# Designing a minibinder against a Kiloniella Xre-like antitoxin

The target is an antitoxin Xre-like helix-turn-helix domain-containing protein from Kiloniella.

Target sequence: MQKLSRCLVVTKAVFRASDNLGLRQEEIARILGLSRMTISRMKKGESLLKEKSKEFELAVLLIQLCHSLDIITGGDDKVSASWIRNPNTTLNEVPLELMYKITGLLCVVNYLNSRRSHL

Starting binder: QEIEEFFKKGNPEAVELAKKVLEEADRRFKGKNYGLYKRMREYLLTEESLKLIDEIFETLPLSERMRKEIAEIFIELLDEQFNQ

The predicted pose of the binder on its target:
Amino acid sequence: MQKLSRCLVVTKAVFRASDNLGLRQEEIARILGLSRMTISRMKKGESLLKEKSKEFELAVLLIQLCHSLDIITGGDDKVSASWIRNPNTTLNEVPLELMYKITGLLCVVNYLNSRRSHL
Amino acid sequence: QEIEEFFKKGNPEAVELAKKVLEEADRRFKGKNYGLYKRMREYLLTEESLKLIDEIFETLPLSERMRKEIAEIFIELLDEQFNQ
Repeated sequence: MQKLSRCLVVTKAVFRASDNLGLRQEEIARILGLSRMTISRMKKGESLLKEKSKEFELAVLLIQLCHSLDIITGGDDKVSASWIRNPNTTLNEVPLELMYKITGLLCVVNYLNSRRSHL
Repeated sequence: QEIEEFFKKGNPEAVELAKKVLEEADRRFKGKNYGLYKRMREYLLTEESLKLIDEIFETLPLSERMRKEIAEIFIELLDEQFNQ
């Protein structure tokens, strides 16, 4: 097992965030731009996100997304998981579909942060 | 008392996360596995651990729920490391 590090903590945290959002490994792989095999290895602790990689930055954004949505929903994971799978009129798209694209993921994060600020 | 003096040296926001980590160690191991608990508390009162916690705080948003989840992850990783 690798030395306790920021990368190891973030790797574990993104899987917790993904579980809270009801994401399957295939969906996590698409969001992070990684293969399903790599996601499986990371979940087993056999690999971790690399410092300064694009995948690390995407993981941080996914964690931020989960965090902002958690505040808005009052901690209701079922509501959060449903929200990302249903069309959103302001985003003009299903949030999960946007999350598969780098610019879309950032758009969802920014939208949620704006909604959080008005609460 | 030693714990409070140690924490006066740290960034207040990182200290709050560090306190959550200590609370999780207490919850899981105090009175249940004294040897592991003692090793964890010794590590958690080092400048190295506070620096790592500070780095994690700067990287991730910290709602109350996220602080709890990060504390749980940290303790689980320490448990794995100390039982290897």

All structures and outcomes here are computed, not measured, and real binding may differ.

## Helix 5 and its surroundings

Binder Ile73 rests against target Val9, Lys12, Ala13 and Arg16. Does Ile73Val make predicted binding tighter, looser or the same?

Result: Looser. Valine keeps the other partners but no longer reaches Ala13, suggesting that isoleucine's extra carbon fills useful space.

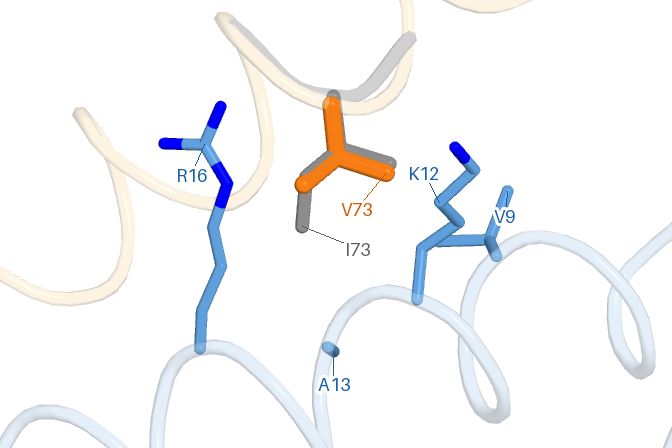
Ile73Val, with the old side chain gray, the new one orange, and target Val9, Lys12, Ala13 and Arg16 blue. The close-ups each come from a single predicted structure, whose polar contacts are dashed; a bond that most other predictions lack is treated as absent in the text.

Ile73Asp puts a negative charge among those same target residues. Is this variant predicted to bind more strongly?

Result: No, it is predicted to bind more weakly. Aspartate forms a salt bridge with target Arg16 but leaves Val9 and Ala13. The charge pair probably cannot repay the lost nonpolar contact.

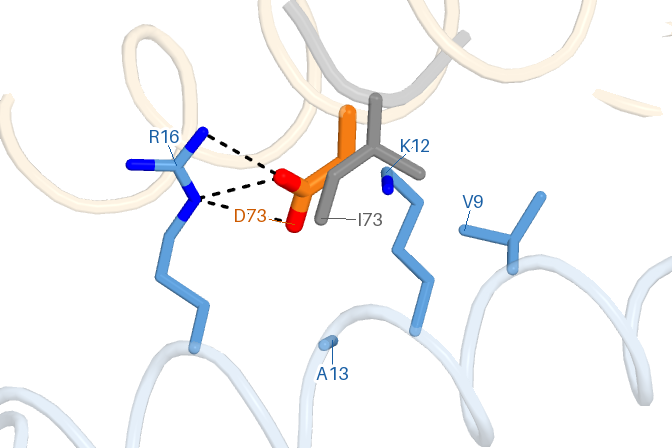
Ile73Asp beside target Val9, Lys12, Ala13 and Arg16.

One helical turn away, binder Ile70 touches target Val9. In which direction does Ile70Met push modelled binding?

Result: Nowhere; it stays about level, and isoleucine remains. The longer methionine reaches target Ala13 and His67 instead, while binder Thr59 loses its hydrogen bond to target Arg6. Gains and losses may cancel.

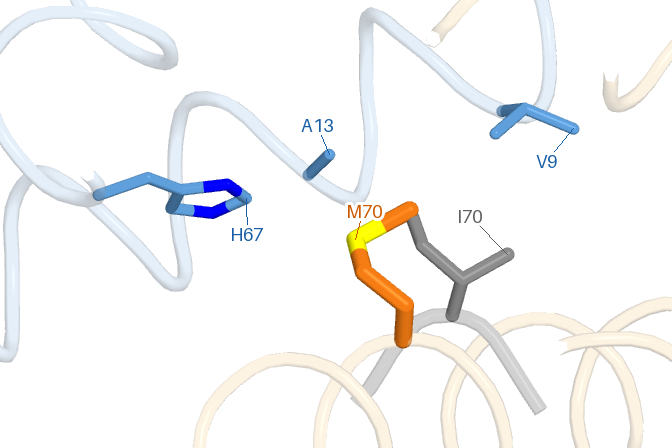
Ile70Met with target Val9, Ala13 and His67.

Arg39Lys and Tyr43Val in helix 3 come with Gln81Val in helix 5. Binder Arg39 has no lasting target contact, Tyr43 grazes target Leu4, and Gln81 grazes target Lys3 and Leu4. What is the verdict on predicted binding?

Result: Looser. Both valines meet target Met1, while binder Pro61 parts from target His67 and binder Leu77 from target Val9. No single substitution can be blamed.

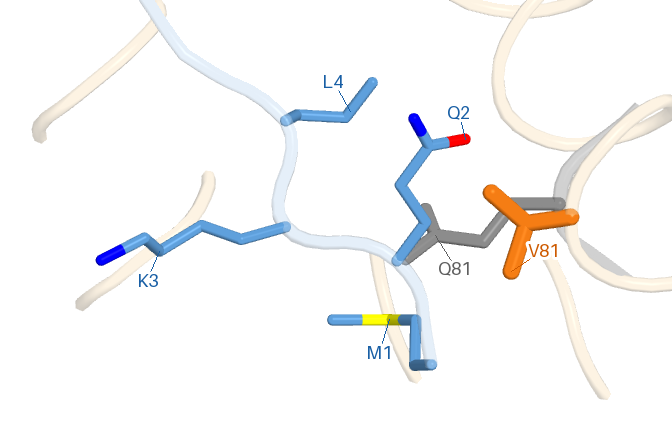
Gln81Val near target Met1, Gln2, Lys3 and Leu4.

Binder Leu77 sits among target Leu4, Leu8, Val9 and Lys12. Is Leu77Trp expected to strengthen binding?

Result: No, weaker binding is expected. Tryptophan hydrogen-bonds to the backbone of target Gln2 and touches Lys3, Leu4 and Leu8, but gives up Val9 and Lys12. Its ring may be too bulky to sit where leucine does.

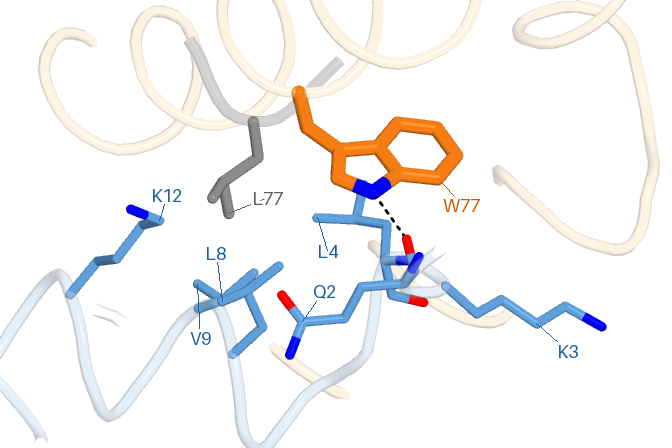
Leu77Trp among target Gln2, Lys3, Leu4, Leu8, Val9 and Lys12.

Binder Glu80, late in helix 5, only brushes target Met1. Which way does the charge reversal Glu80Arg move computed binding?

Result: Neither way to speak of, so glutamate stays. Arginine lies against target Met1 but brings positive charge near target Lys12, and repulsion may offset the added contact.

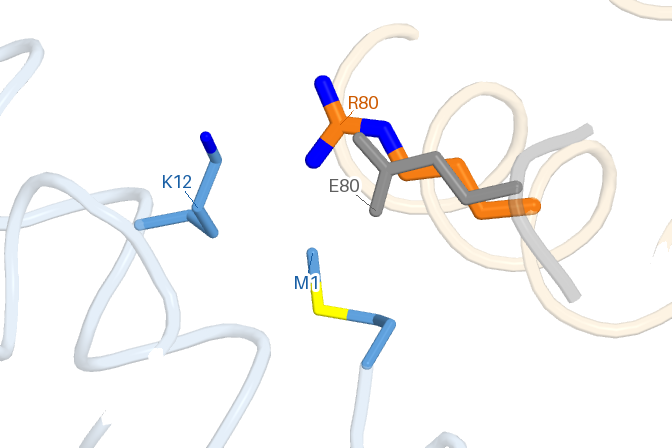
Glu80Arg with target Met1 and Lys12.

Now Ser49Thr in helix 4 joins Ile70Met and Leu77Ser. Binder Ser49 has no regular partner, Ile70 touches target Val9, and Leu77 touches target Leu4, Leu8, Val9 and Lys12. Is predicted binding tighter, looser or unchanged?

Result: Tighter, and all three substitutions enter the best design so far. Thr49 skims target Leu4, Met70 reaches target Ala13 and His67, and Ser77 keeps only target Leu8. The binder shifts, bringing its Tyr43 against target Gln2 and Lys3. A smaller residue at 77 may permit this repositioning. Ile70Met alone makes little difference, but the contributions within this combination cannot be separated.

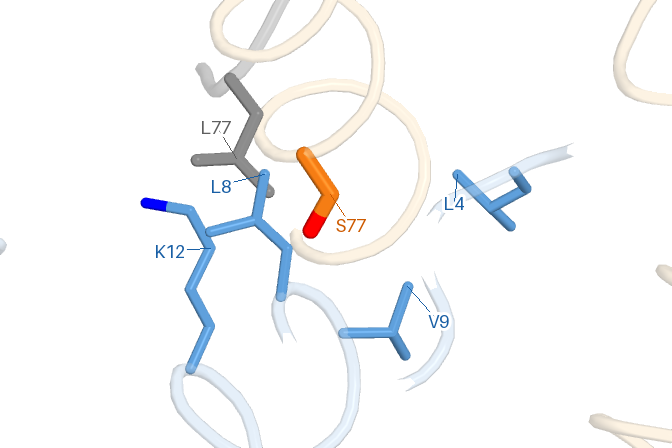
Leu77Ser beside target Leu4, Leu8, Val9 and Lys12.

## The connecting loop and its flanking helices

Ile56Val in helix 4 accompanies Met66Gln and Ser77Ala in helix 5. Binder Ile56 now touches target Val10 and makes a backbone hydrogen bond to target Gln64. Met66 lies on target His67 and Asp70, and Ser77 on target Leu8. Is this variant predicted to bind more strongly?

Result: No, it is predicted to bind far more weakly. Val56 only skims target Arg6 and Val9, although Gln66 adds a hydrogen bond to the backbone of target His67 and Ala77 adds contact with target Lys12. Reduced packing at 56 and polarity at 66 are both plausible costs.

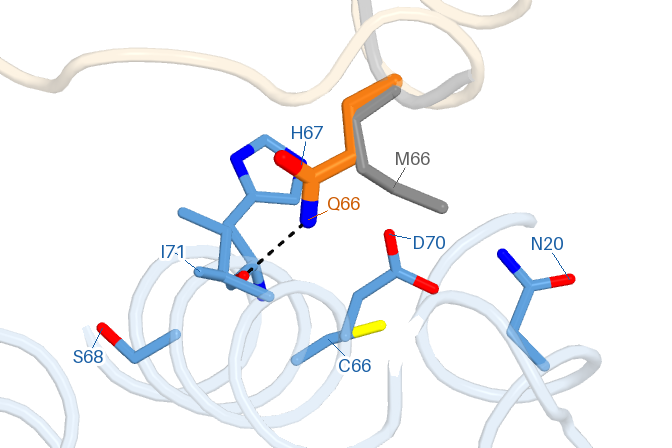
Met66Gln with nearby target residues, including Asn20, His67 and Asp70.

Lys51Tyr in helix 4 comes with Pro61Met and Leu62Asn in the loop. Binder Lys51 brushes target Arg6, Pro61 rests on target Arg116, and Leu62 on target His67. Where do these substitutions send modelled binding?

Result: Sharply downward. Tyr51 and Asn62 find no stable partners, Met61 only grazes target Gln64 and Arg116, and the binder moves on the target. Proline's rigidity and leucine's nonpolar surface may help seat the loop, though neither is tested alone.

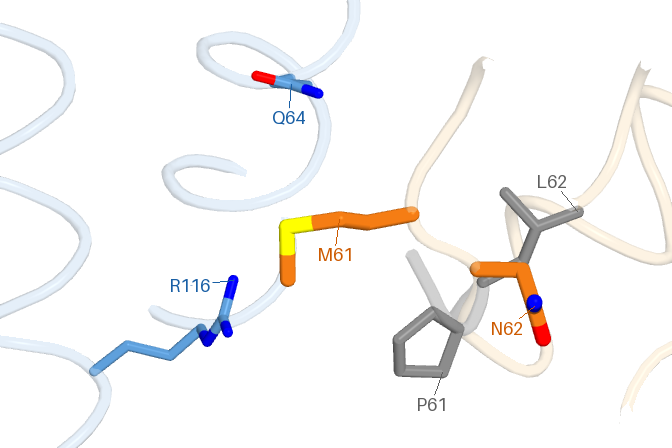
Pro61Met and Leu62Asn near target Gln64 and Arg116, with the old binder overlaid on the new pose.

## Behind the binding face

Binder Lys19, in helix 2, makes no sustained contact with the target. Does Lys19Arg leave predicted binding tighter, looser or the same?

Result: Tighter, and the substitution is carried forward. Arginine keeps the positive charge and likewise has no target partner, so the contacts do not explain the gain.

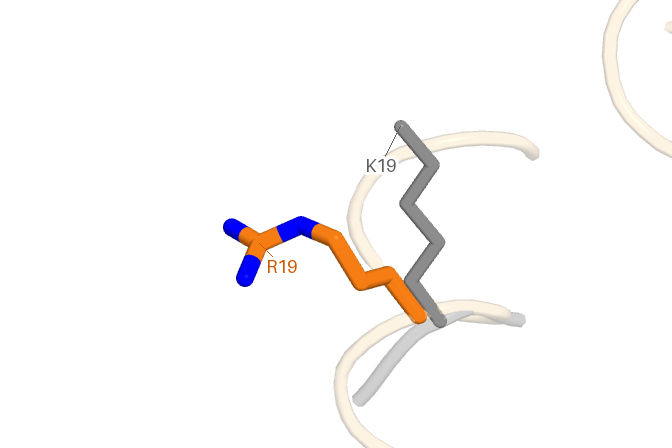
Lys19Arg, with no target residue close enough to draw.

## Facing the target's N-terminal region

Glu48Trp and Ile56Leu alter helix 4, and Glu76Tyr alters helix 5. Binder Glu48 touches target Lys3, Ile56 has its backbone hydrogen bond to target Gln64, and Glu76 lightly meets target Lys12 and Arg16. Is stronger binding expected?

Result: No, the prediction is weaker binding. Leu56 settles against target Arg6 and Val9, but Trp48 has no consistent partner and Tyr76 merely brushes target Lys12. Removing two acidic side chains near a positively charged surface may contribute.

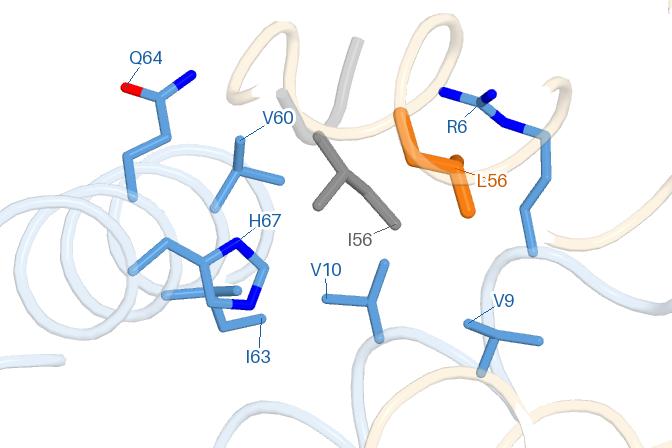
Ile56Leu with target residues including Arg6, Val9, Val10 and Gln64.

Binder Gln81 now touches target Ser5 and hydrogen-bonds to the backbones of target Lys3 and Ser5. In which direction does Gln81Val alone push computed binding?

Result: Upward, giving a new best design so far. Valine trades those hydrogen bonds for packing against target Gln2, Lys3 and Leu4. Binder Tyr43 gains contact with target Met1 and Leu4, including a hydrogen bond to the Leu4 backbone. Valine and tyrosine may hold this segment together; the earlier variant containing Val81 lacks that tyrosine and starts from a different design.

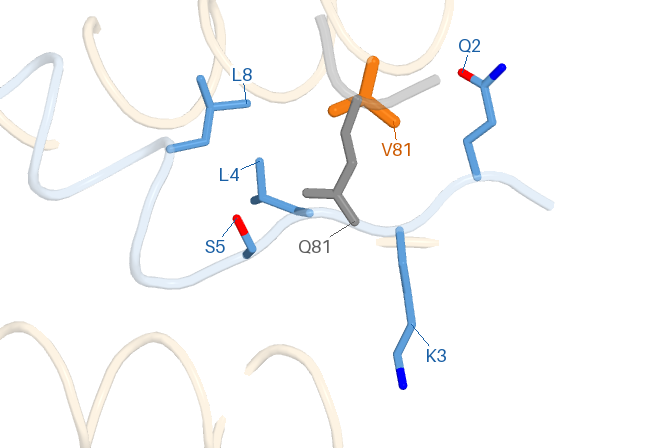
Gln81Val beside target Gln2, Lys3, Leu4, Ser5 and Leu8.

## The loop and both ends of helix 5

In the loop, binder Leu60 nestles against target Ile63 and Gln64. What is the verdict on predicted binding for Leu60Phe?

Result: Much looser. Phenylalanine only skims target His67 and Arg116. Binder Thr59 loses its hydrogen bond to target Gln64, and binder Pro61 its packing against target His67 and Ser68. The rigid ring probably fits poorly and unsettles its neighbors.

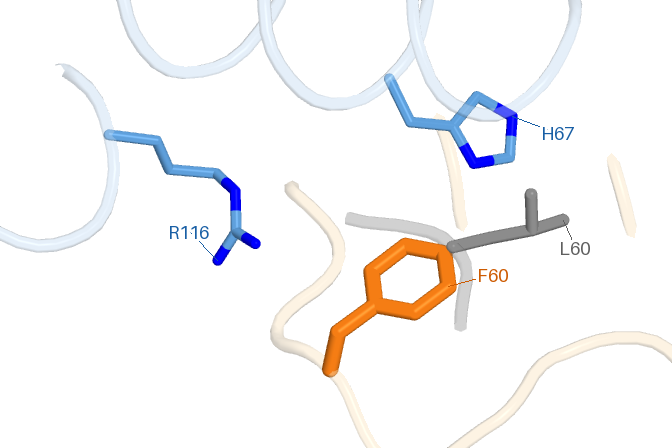
Leu60Phe near target His67 and Arg116, with the old binder overlaid on the new pose.

Binder Met66 lies against target His67 and Asp70. Is Met66Gln, by itself, predicted to strengthen binding?

Result: No, it is predicted to weaken it greatly. Glutamine keeps both partners and adds hydrogen bonds to target Asp70 and the His67 backbone, yet binder Thr59 loses its bond to target Gln64. Stripping water from a polar amide may cost more than the new bonds return.

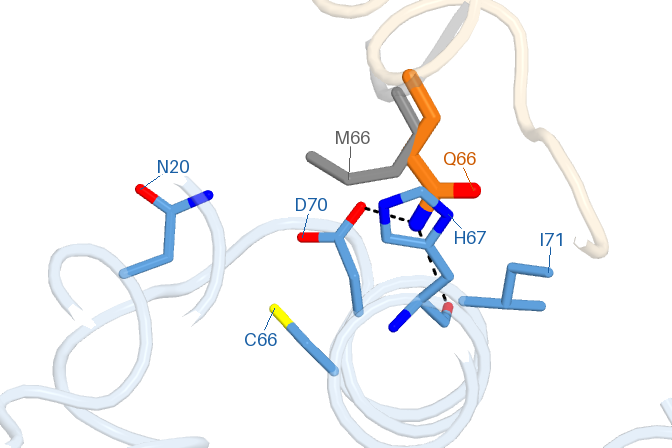
Met66Gln among target Asn20, Cys66, His67, Asp70 and Ile71.

Farther along helix 5, binder Leu78 makes only glancing contact with target Leu4. Which way does Leu78Trp move modelled binding?

Result: Steeply downward. Tryptophan hydrogen-bonds to target Ser5, but binder Tyr43 loses its hold on target Met1 and Leu4. The large ring may crowd this end of the interface.

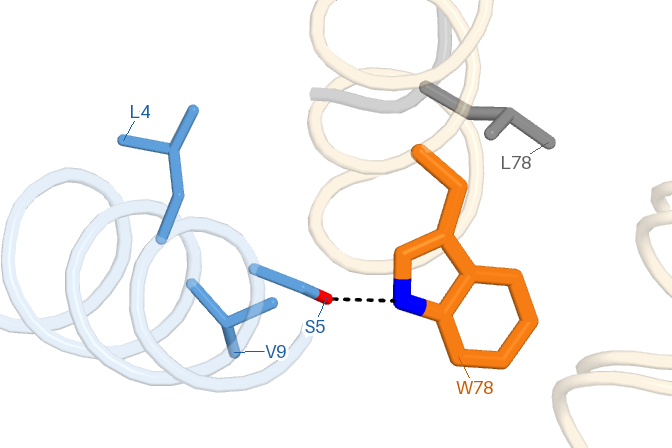
Leu78Trp with target Leu4, Ser5 and Val9.

Back in the loop, binder Ser63 hydrogen-bonds to target Asp70. Is predicted binding with Ser63Ile tighter, looser or the same?

Result: Far looser. Isoleucine touches target His67 but has no hydroxyl to offer target Asp70, and the bond from binder Thr59 to target Gln64 also disappears. The small polar serine probably helps position the loop.

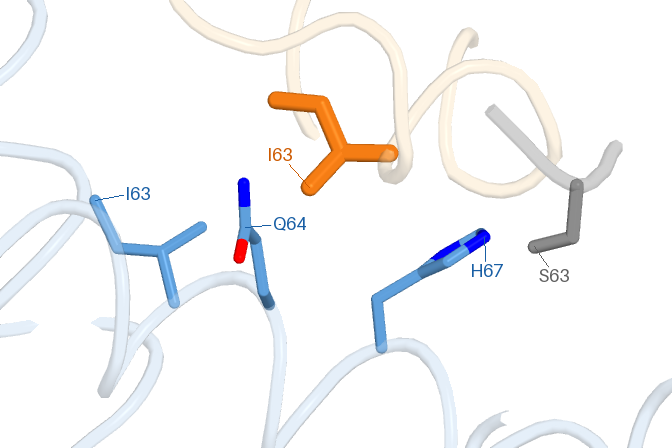
Ser63Ile near target Ile63, Gln64 and His67, with the old binder overlaid on the new pose.

## The whole interface

The best design overall carries Lys19Arg, Ser49Thr, Ile70Met, Leu77Ser and Gln81Val. It is predicted to bind far better than the starting binder, and its interface is modelled with confidence.

Final binder: QEIEEFFKKGNPEAVELARKVLEEADRRFKGKNYGLYKRMREYLLTEETLKLIDEIFETLPLSERMRKEMAEIFIESLDEVFNQ

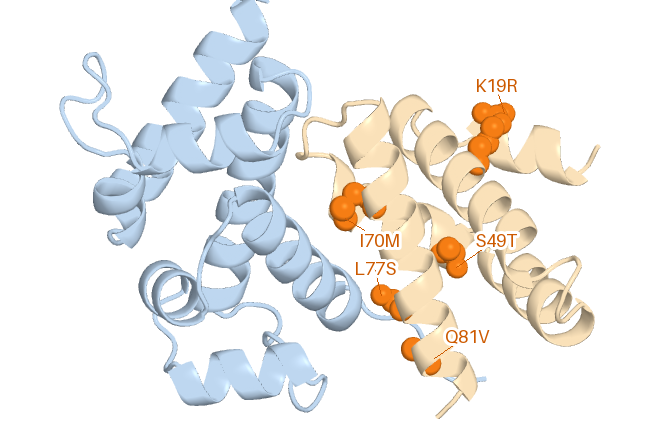
The final complex, with the target pale blue, the binder pale orange and the substituted side chains as orange spheres.

What does this target want from a binder? The predictions favor closely fitted nonpolar side chains: binder Leu60 against target Ile63 and Gln64, Met66 against target His67 and Asp70, and Ile73 against target Lys12, Ala13 and Arg16. They also favor keeping the binder's loop intact, with Pro61 and Leu62 in place, Thr59 bonded to target Gln64 and Ser63 to target Asp70.

At the target's N-terminus, they favor binder Val81 alongside Tyr43. Ser77 is supported only in combination with Thr49 and Met70, and Arg19 helps for no evident reason. Complementary charges complete the modelled interface, although their individual value is not established: binder Glu48, Glu72, Glu76 and Glu80 pair with target Lys3, Arg16 and Lys12, while binder Arg65 pairs with target Asp70 and Asp77.

The predictions disfavor large aromatic rings at binder positions 60, 77 and 78, a shorter or acidic side chain at 73, glutamine at 66 and isoleucine at 63. In several variants, a new hydrogen bond or salt bridge does not appear to make up for disturbed packing.